A tryptophan, the bulkiest of the amino acids, sits on a strand in the patch that this antibody Fv faces. The target is a CBM2 domain-containing protein from Catellatospora. No experiment stands behind the structures or outcomes here; all are computed predictions.

Target sequence: MRRTIAAAVTLLAVALPAPASAEPAVTCVYTFTAYPNGFTATIDIRNQGPRLDSWSLRWTVPDGTQLGNAWAARMTQPTPLELTAVNQPWNGTVASGGRISFGWTAVAPTATTPTDITVNGTRC

Starting binder: VH: EVQLLESGGGLVQPGGSLRLSCAASGLTIDDFKMTWVRQAPGKGLEWVSGIFWDGGNTYYADSVKGRFTISRDNSKNTLYLQMNSLRAEDTAVYYCAKLGQGPDERDYWGQGTLVTVSS VL: DIQMTQSPSSLSASVGDRVTITCRSSQGIADMLAWYQQKPEKAPQSLIYAADTLASGVPSRFSGSGSGTDFTLTISNLQPEDFATYYCQQDIFLVYTFGGGTKVEIK

Computed backbone of the complex, before any changes:
Amino acid sequence: MRRTIAAAVTLLAVALPAPASAEPAVTCVYTFTAYPNGFTATIDIRNQGPRLDSWSLRWTVPDGTQLGNAWAARMTQPTPLELTAVNQPWNGTVASGGRISFGWTAVAPTATTPTDITVNGTRC
Amino acid sequence: EVQLLESGGGLVQPGGSLRLSCAASGLTIDDFKMTWVRQAPGKGLEWVSGIFWDGGNTYYADSVKGRFTISRDNSKNTLYLQMNSLRAEDTAVYYCAKLGQGPDERDYWGQGTLVTVSS
Amino acid sequence: DIQMTQSPSSLSASVGDRVTITCRSSQGIADMLAWYQQKPEKAPQSLIYAADTLASGVPSRFSGSGSGTDFTLTISNLQPEDFATYYCQQDIFLVYTFGGGTKVEIK
Repeated sequence: MRRTIAAAVTLLAVALPAPASAEPAVTCVYTFTAYPNGFTATIDIRNQGPRLDSWSLRWTVPDGTQLGNAWAARMTQPTPLELTAVNQPWNGTVASGGRISFGWTAVAPTATTPTDITVNGTRC
Repeated sequence: EVQLLESGGGLVQPGGSLRLSCAASGLTIDDFKMTWVRQAPGKGLEWVSGIFWDGGNTYYADSVKGRFTISRDNSKNTLYLQMNSLRAEDTAVYYCAKLGQGPDERDYWGQGTLVTVSS
Repeated sequence: DIQMTQSPSSLSASVGDRVTITCRSSQGIADMLAWYQQKPEKAPQSLIYAADTLASGVPSRFSGSGSGTDFTLTISNLQPEDFATYYCQQDIFLVYTFGGGTKVEIK
């Protein structure tokens, strides 16, 4: 019986994969309705990534905006130009492929769509 | 068993001051906007003032702006209304309330405290 | 401020009747409208919020409808305990306003 072990050619395994898609894991859909002295707005958070266990959002608003009512989120206005929203105790979990919405109102001279909404520090 | 209990009402002369208190139990007011609503004798309801959960934003009806100050002490679970420069038209029962603003949010109202502004 | 016009100011009806109370706002308020019931010498109680959603424990004979500027409260199959004054309230922004109230009397 031969016990010769042939030299193994080590194959260089692996072309690195192409860069991952640039599609965001979390997207936001912003809608609003304007009134003479303010607006209503809704943000729909759509999670295509791993489960979220909480959500915290931040965006900027035009000068003269005053946060009014909010539902399904705890919202604050930490500066005259910034709004924040964090989940309620009962709606912080957003499954992969899931979605959650919250809404709010403001007194404002104009209503615009923000371009800088973040969810958990990441642009959506 | 949520209770909101107002106190501090009474008789006061025009130009006088009163401070109303609303003690909450069974509800932690830290998480909610709180409001004062009043009802003059034989009249309808009038919203007076509101305050955000952190006390940072306060809002007033035009009829009381500049004279009334809403505040909260979350550590005492208590809402306040400081009423200055009182007028006869401020005579009313004053209710403390947590008003619901969306699905699955309930209202809670106190029983009211009477303020009478009279010479 | 947003004005709320409520009508009628009073009505009389019999047990079993269907009654309708209307509320109109001076501007659009989306569905940001609540209905309250107040019995004599009592605090108001929530009936309906968001124009059409019944508050917890409210009988299904109460219903709300409308959006924008025109809203209705309907009581089907009126009961003796429904004797009360009913108020609408808008809560869209910072300053809320109530309607003038509707007193419902049972014949």

HC and LC mark the binder's heavy and light chains, and residues without a prefix belong to the target. Numbering is sequential along each chain.

At the start, that tryptophan, W71, lies against LC M32. Nearby N69 hydrogen-bonds with HC K33, LC Y96 and the LC D91 backbone. Each variant is made from, and compared with, the best binder so far, called the working design.

## Variant 1

Should LC I29V and LC I92L go into the affinity-maturation round?

Prediction: No; they seem to undermine binding severely.

LC V29 loses a faint touch on Y35. LC L92 keeps its backbone hydrogen bond to T105 but shifts its packing from T40 to T105, while LC D91 loses its bond to N69. Side-chain shape may matter here, though neither change is isolated.

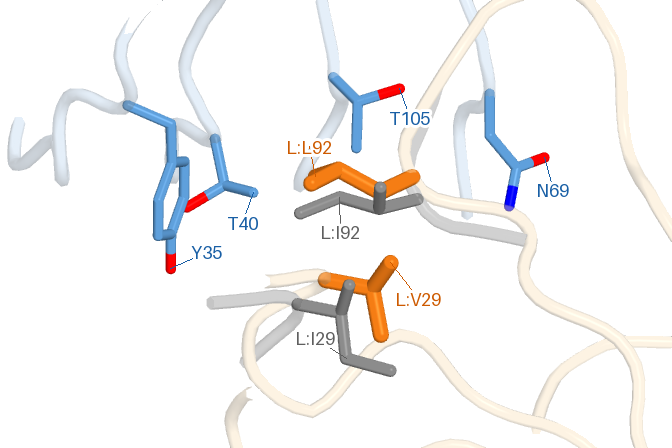
LC I92L and LC I29V, old side chains gray and new ones orange, with target Y35, T40, N69 and T105 in blue. Only one of the repeated predictions is pictured each time, with dashes for its possible hydrogen bonds; the text follows the consensus of the predictions, so the two can differ.

## Variant 2

What does HC F52D do to the strength of the complex?

Prediction: It weakens it.

The phenylalanine rests on L67, whereas aspartate finds no lasting partner, and HC Y59 loses its bond to the L67 backbone. Trading packing for an unpaired charge is the likely cost.

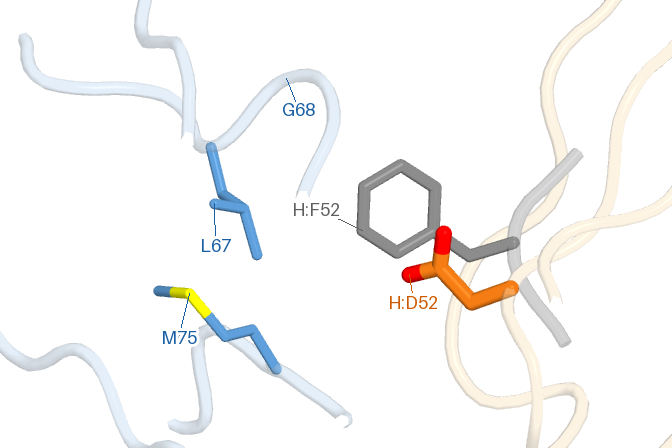
HC F52D with target L67, G68 and M75.

## Variant 3

Were the binder to carry HC Q101S and LC Q27E, how would it fare?

Prediction: Likely on par with the working design, which stays.

HC position 101 only grazes the target with either side chain. LC E27 gives up a hydrogen bond to N37 and some light-chain packing on Y35 goes, perhaps offset by HC F32 reaching W90.

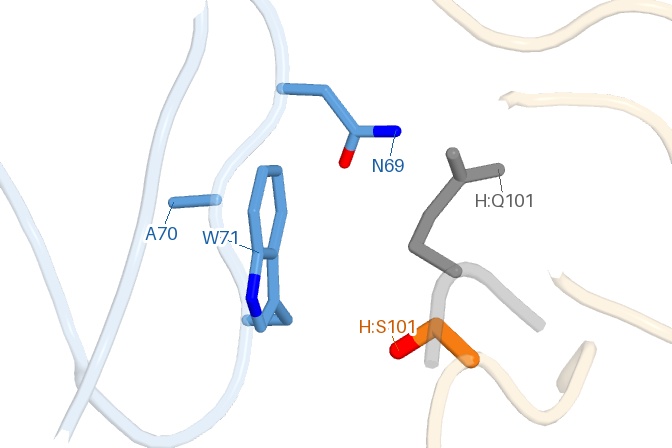
HC Q101S with target N69, A70 and W71.

## Variant 4

Does HC D31Y belong in the maturation round?

Prediction: Yes; it seems to boost binding and joins the working design.

A salt bridge to R74 gives way to packing against R74 and P89, plus a hydrogen bond from the tyrosine's backbone to Q88. Neighbouring HC F32 settles on W90. A broad ring apparently suits this arginine and proline surface better than a small charge does.

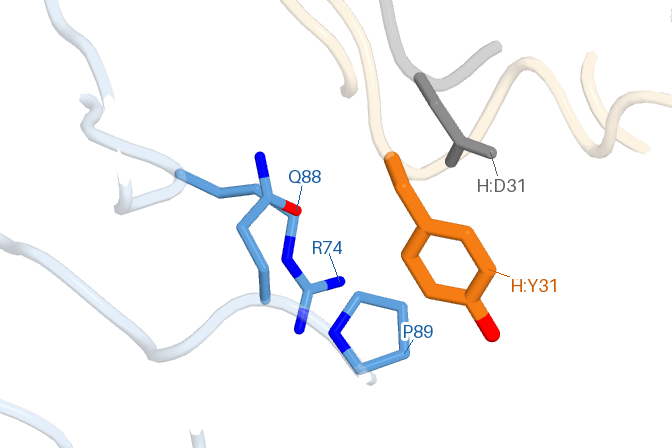
HC D31Y with target R74, Q88 and P89.

## Variant 5

How do HC F32Y and HC E105G affect the complex's strength?

Prediction: They weaken it.

Either ring at HC position 32 lies against W90. Glycine removes the glutamate's marginal contacts with A72 and W90, and LC M32 leaves N69. Glycine might also loosen CDR-H3, but the pair cannot settle the cause.

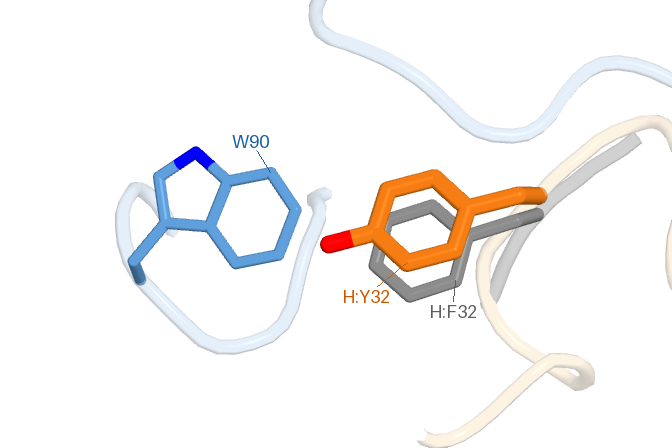
HC F32Y with target W90.

## Variant 6

How would a binder carrying HC Q101E fare?

Prediction: Likely worse than the working design.

In the current model, HC Q101 hydrogen-bonds to N69. Glutamate merely brushes that residue and a few others, and HC F52 slips off M75. Losing the amide's hydrogen-bond donor may be costly in this setting.

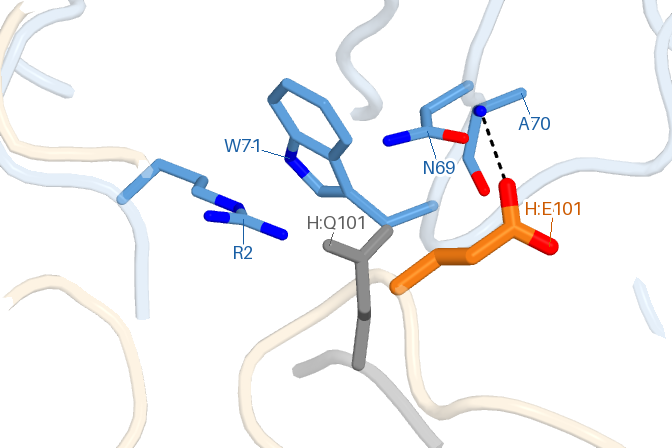
HC Q101E with target R2, N69, A70 and W71.

## Variant 7

Should HC F52N go into the maturation round?

Prediction: Yes; it seems to improve binding and is carried forward.

Packing on L67 and M75 is replaced by hydrogen bonds to T76 and the M75 backbone. HC W53 and HC D54 also bond to T76, and HC N57 to the Q77 backbone. Unlike aspartate, asparagine is neutral and can donate hydrogen bonds, which may let this CDR-H2 network form.

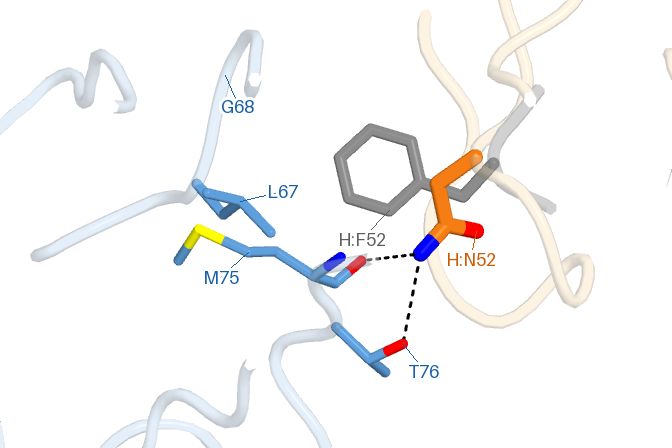
HC F52N with target L67, G68, M75 and T76.

## Variant 8

What do HC N57K and LC I92T do to the complex?

Prediction: They weaken it.

HC K57 abandons Q77 and only skims Q66. LC T92 loses the isoleucine's hold on Y35, T40 and T105. HC N52 and HC W53 also lose their bonds to T76, so damage on either chain could be responsible.

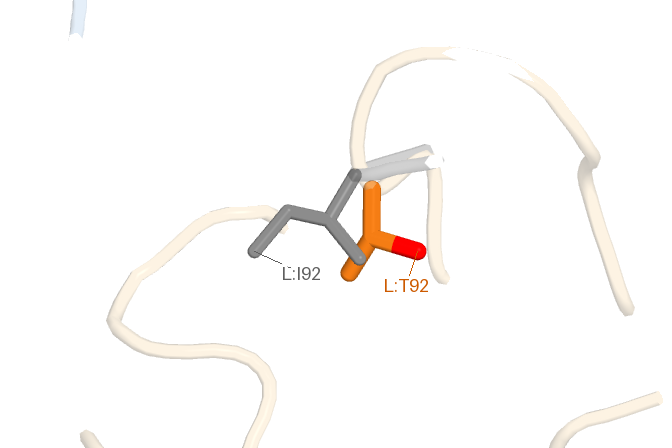
LC I92T, with the old binder laid onto the new pose and no target residue near enough to draw.

## Variant 9

With HC Y31R and LC I92M, how would the binder fare?

Prediction: Likely far worse than the working design.

HC R31 still lies against R74 and P89, but puts a positive charge beside R74 and loses the Q88 bond. HC N52 lets go of T76. Since LC M92 preserves the isoleucine's contacts, repulsion is plausible, though arginine is not tested alone.

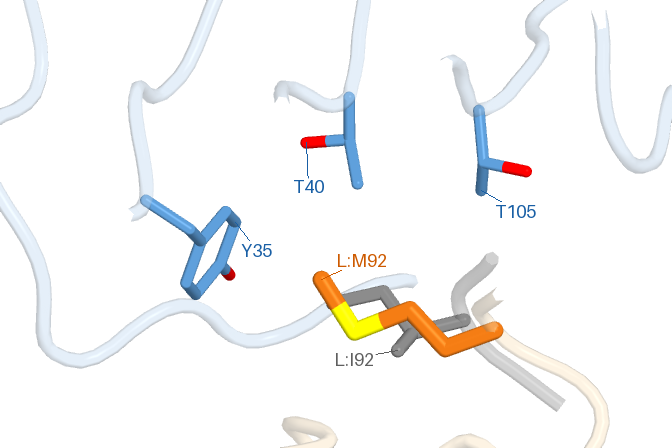
LC I92M with target Y35, T40 and T105.

## Variant 10

Should LC G28D and LC A30I enter the maturation round?

Prediction: Optional; binding seems unaffected, and they are left out.

LC position 28 remains at the fringe of Y35. LC I30 adds packing against T33 and Y35, while LC F93 leaves G38. The added contact brings no evident net gain.

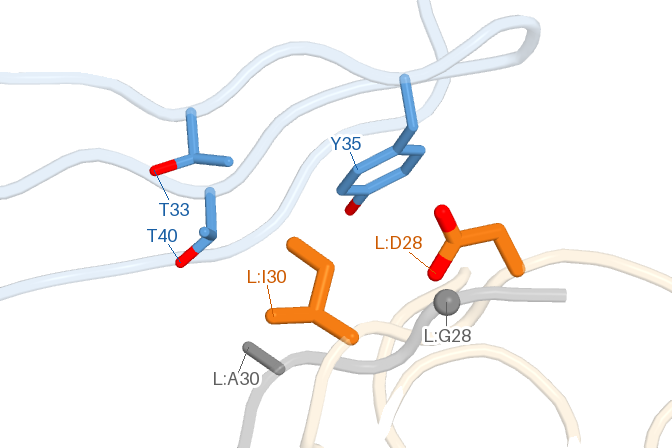
LC A30I and LC G28D with target T33, Y35 and T40.

## Variant 11

What does HC Y59D do to the complex's strength?

Prediction: It weakens it.

Tyrosine both covers L67 and hydrogen-bonds to its backbone, and the shorter aspartate does neither. HC N52 and HC W53 lose their T76 bonds too, suggesting that the tyrosine helps position CDR-H2.

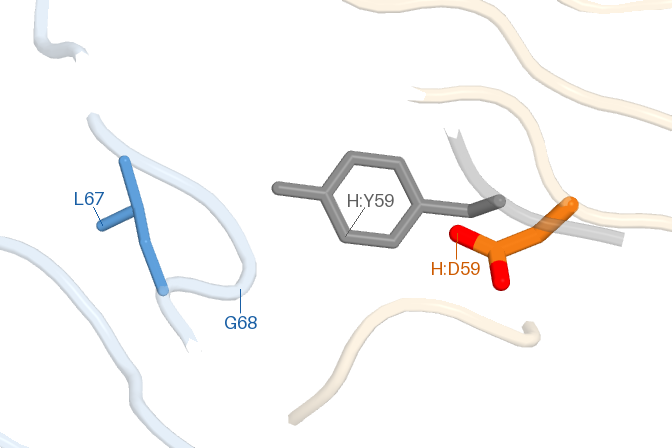
HC Y59D with target L67 and G68.

## Variant 12

Were the binder to take HC F32Y alone, how would it fare?

Prediction: Likely level with the working design, which keeps phenylalanine.

Both rings meet W90, and the hydroxyl adds no contact. This casts suspicion on HC E105G in variant 5, although the working design has since changed.

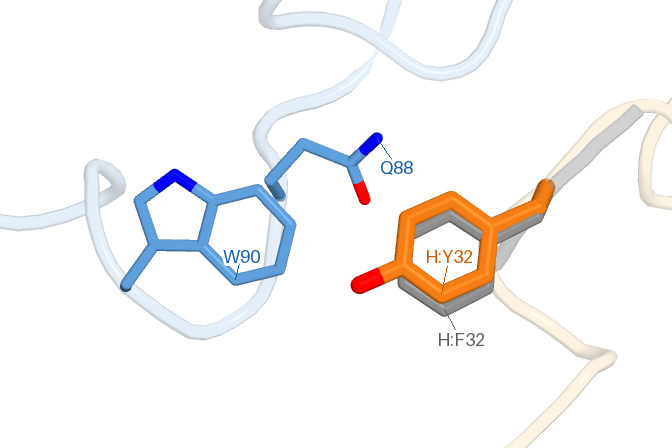
HC F32Y with target Q88 and W90.

## Variant 13

Do HC D54R and LC L94K belong in the maturation round?

Prediction: No; they seem to undermine binding.

HC R54 loses the aspartate's bond to T76, and HC N52 and HC W53 lose theirs. LC K94 bonds to Q66 and meets G68 but gives up V107. These new contacts apparently cannot make up for the disrupted network and lost hydrophobic packing.

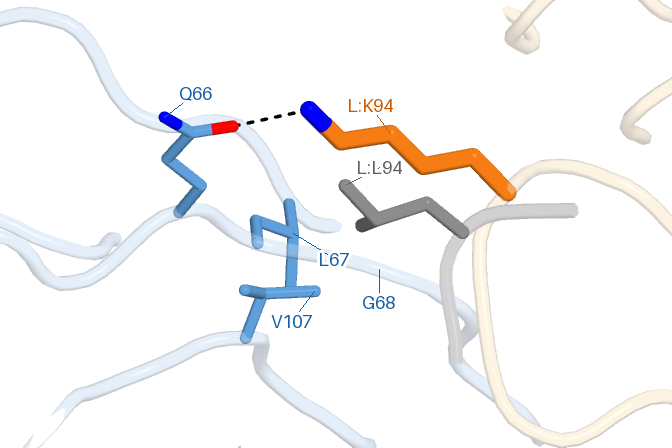
LC L94K with target Q66, L67, G68 and V107.

## Variant 14

What do HC E105V and LC F93H do to binding strength?

Prediction: Nothing notable, and neither is kept.

HC V105 sheds only glancing contacts with W71 and A72. LC H93 retains V107 but loses Y35, G38, F39 and A106. The contacts do not explain why so much lost packing is tolerated.

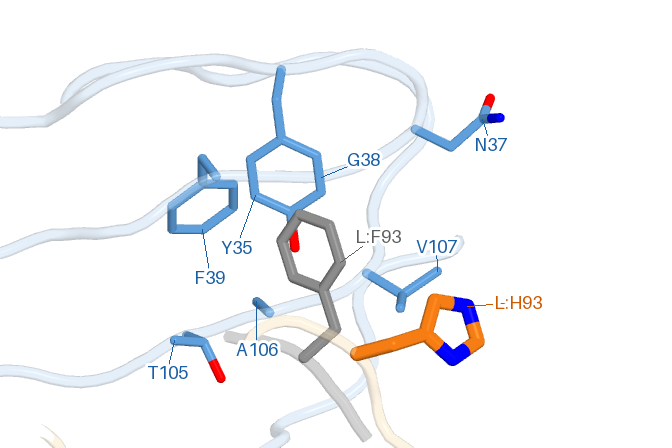
LC F93H with target residues including Y35, G38, F39, A106 and V107.

## Variant 15

How would the binder fare with HC Q101V?

Prediction: Likely on par with the working design, which stays.

By now HC Q101 only skims N69, A70 and W71. Valine nestles against N69 and W71, but a small nonpolar contact on this partly polar patch seems to add little.

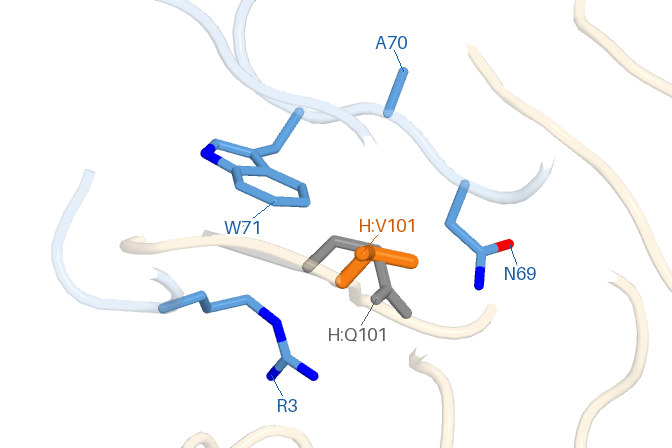
HC Q101V with target R3, N69, A70 and W71.

## Variant 16

Should HC Q101E and LC A30P enter the maturation round together?

Prediction: Yes; they seem to boost binding, and both are carried forward.

Both positions go from marginal contact to packing. HC E101 lies against N69 and A70 and bonds to the A70 backbone, while LC P30 meets Y35 and T40. HC P103 also reaches W71, and proline may stiffen CDR-L1 in a helpful shape. Because HC Q101E alone fares worse in variant 6, its effect may depend on LC P30 or HC N52; neither new change earns sole credit.

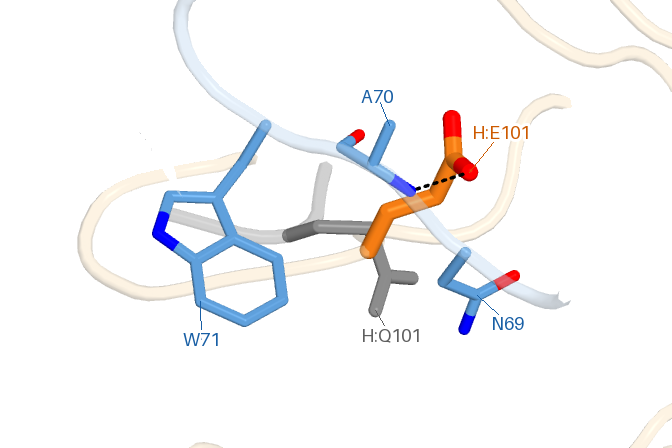
HC Q101E with target N69, A70 and W71.

## Variant 17

What does LC Y96E do to the complex's strength?

Prediction: Nothing notable, so tyrosine stays.

The tyrosine's packing and hydrogen bond with N69 dwindle to a faint touch. N69 has other partners in the binder, which may cushion the loss.

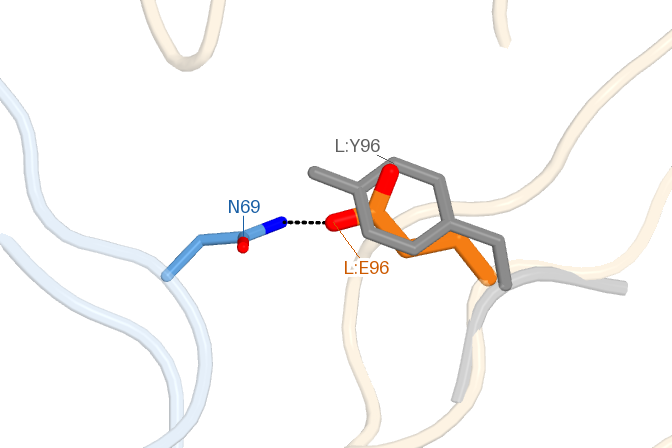
LC Y96E with target N69.

## What this target wants

The best design overall is variant 16, which carries HC D31Y, HC F52N, HC Q101E and LC A30P and is predicted to bind far better than the start.

Final binder: VH: EVQLLESGGGLVQPGGSLRLSCAASGLTIDYFKMTWVRQAPGKGLEWVSGINWDGGNTYYADSVKGRFTISRDNSKNTLYLQMNSLRAEDTAVYYCAKLGEGPDERDYWGQGTLVTVSS VL: DIQMTQSPSSLSASVGDRVTITCRSSQGIPDMLAWYQQKPEKAPQSLIYAADTLASGVPSRFSGSGSGTDFTLTISNLQPEDFATYYCQQDIFLVYTFGGGTKVEIK

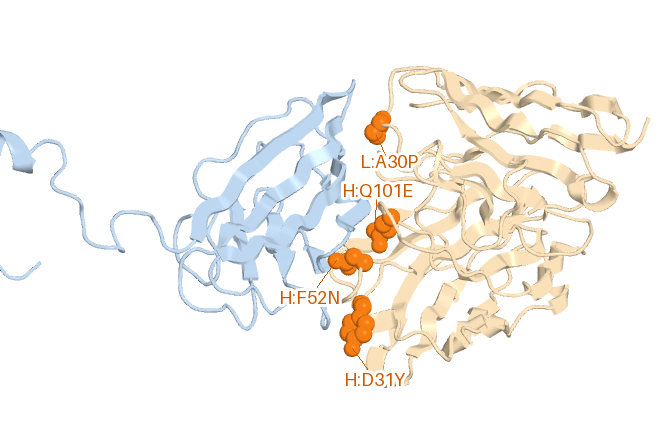
The final complex, target pale blue and binder pale orange, with side chains that differ from the start as orange spheres.

On the heavy chain, the predictions favor an aromatic ring at HC 31 against P89 and W90, beside phenylalanine or tyrosine at HC 32. Along M75, T76 and Q77, they favor a hydrogen-bond network built from a neutral amide at HC 52 with HC W53, HC D54 and HC N57. A tyrosine at HC 59 holds L67.

On the light chain, they favor keeping isoleucine at LC 92, since every replacement fares worse, though always alongside another change. Proline at LC 30, facing Y35 and T40, is favored as a pair with glutamate at HC 101, facing N69 and A70. LC 93 and LC 96 appear more tolerant than their contacts suggest.

The predictions argue against aspartate at HC 52 or HC 59. With less certainty, because the evidence comes from paired changes, they also discourage a positive charge beside R74, long basic side chains at HC 54, HC 57 or LC 94, and glycine at HC 105.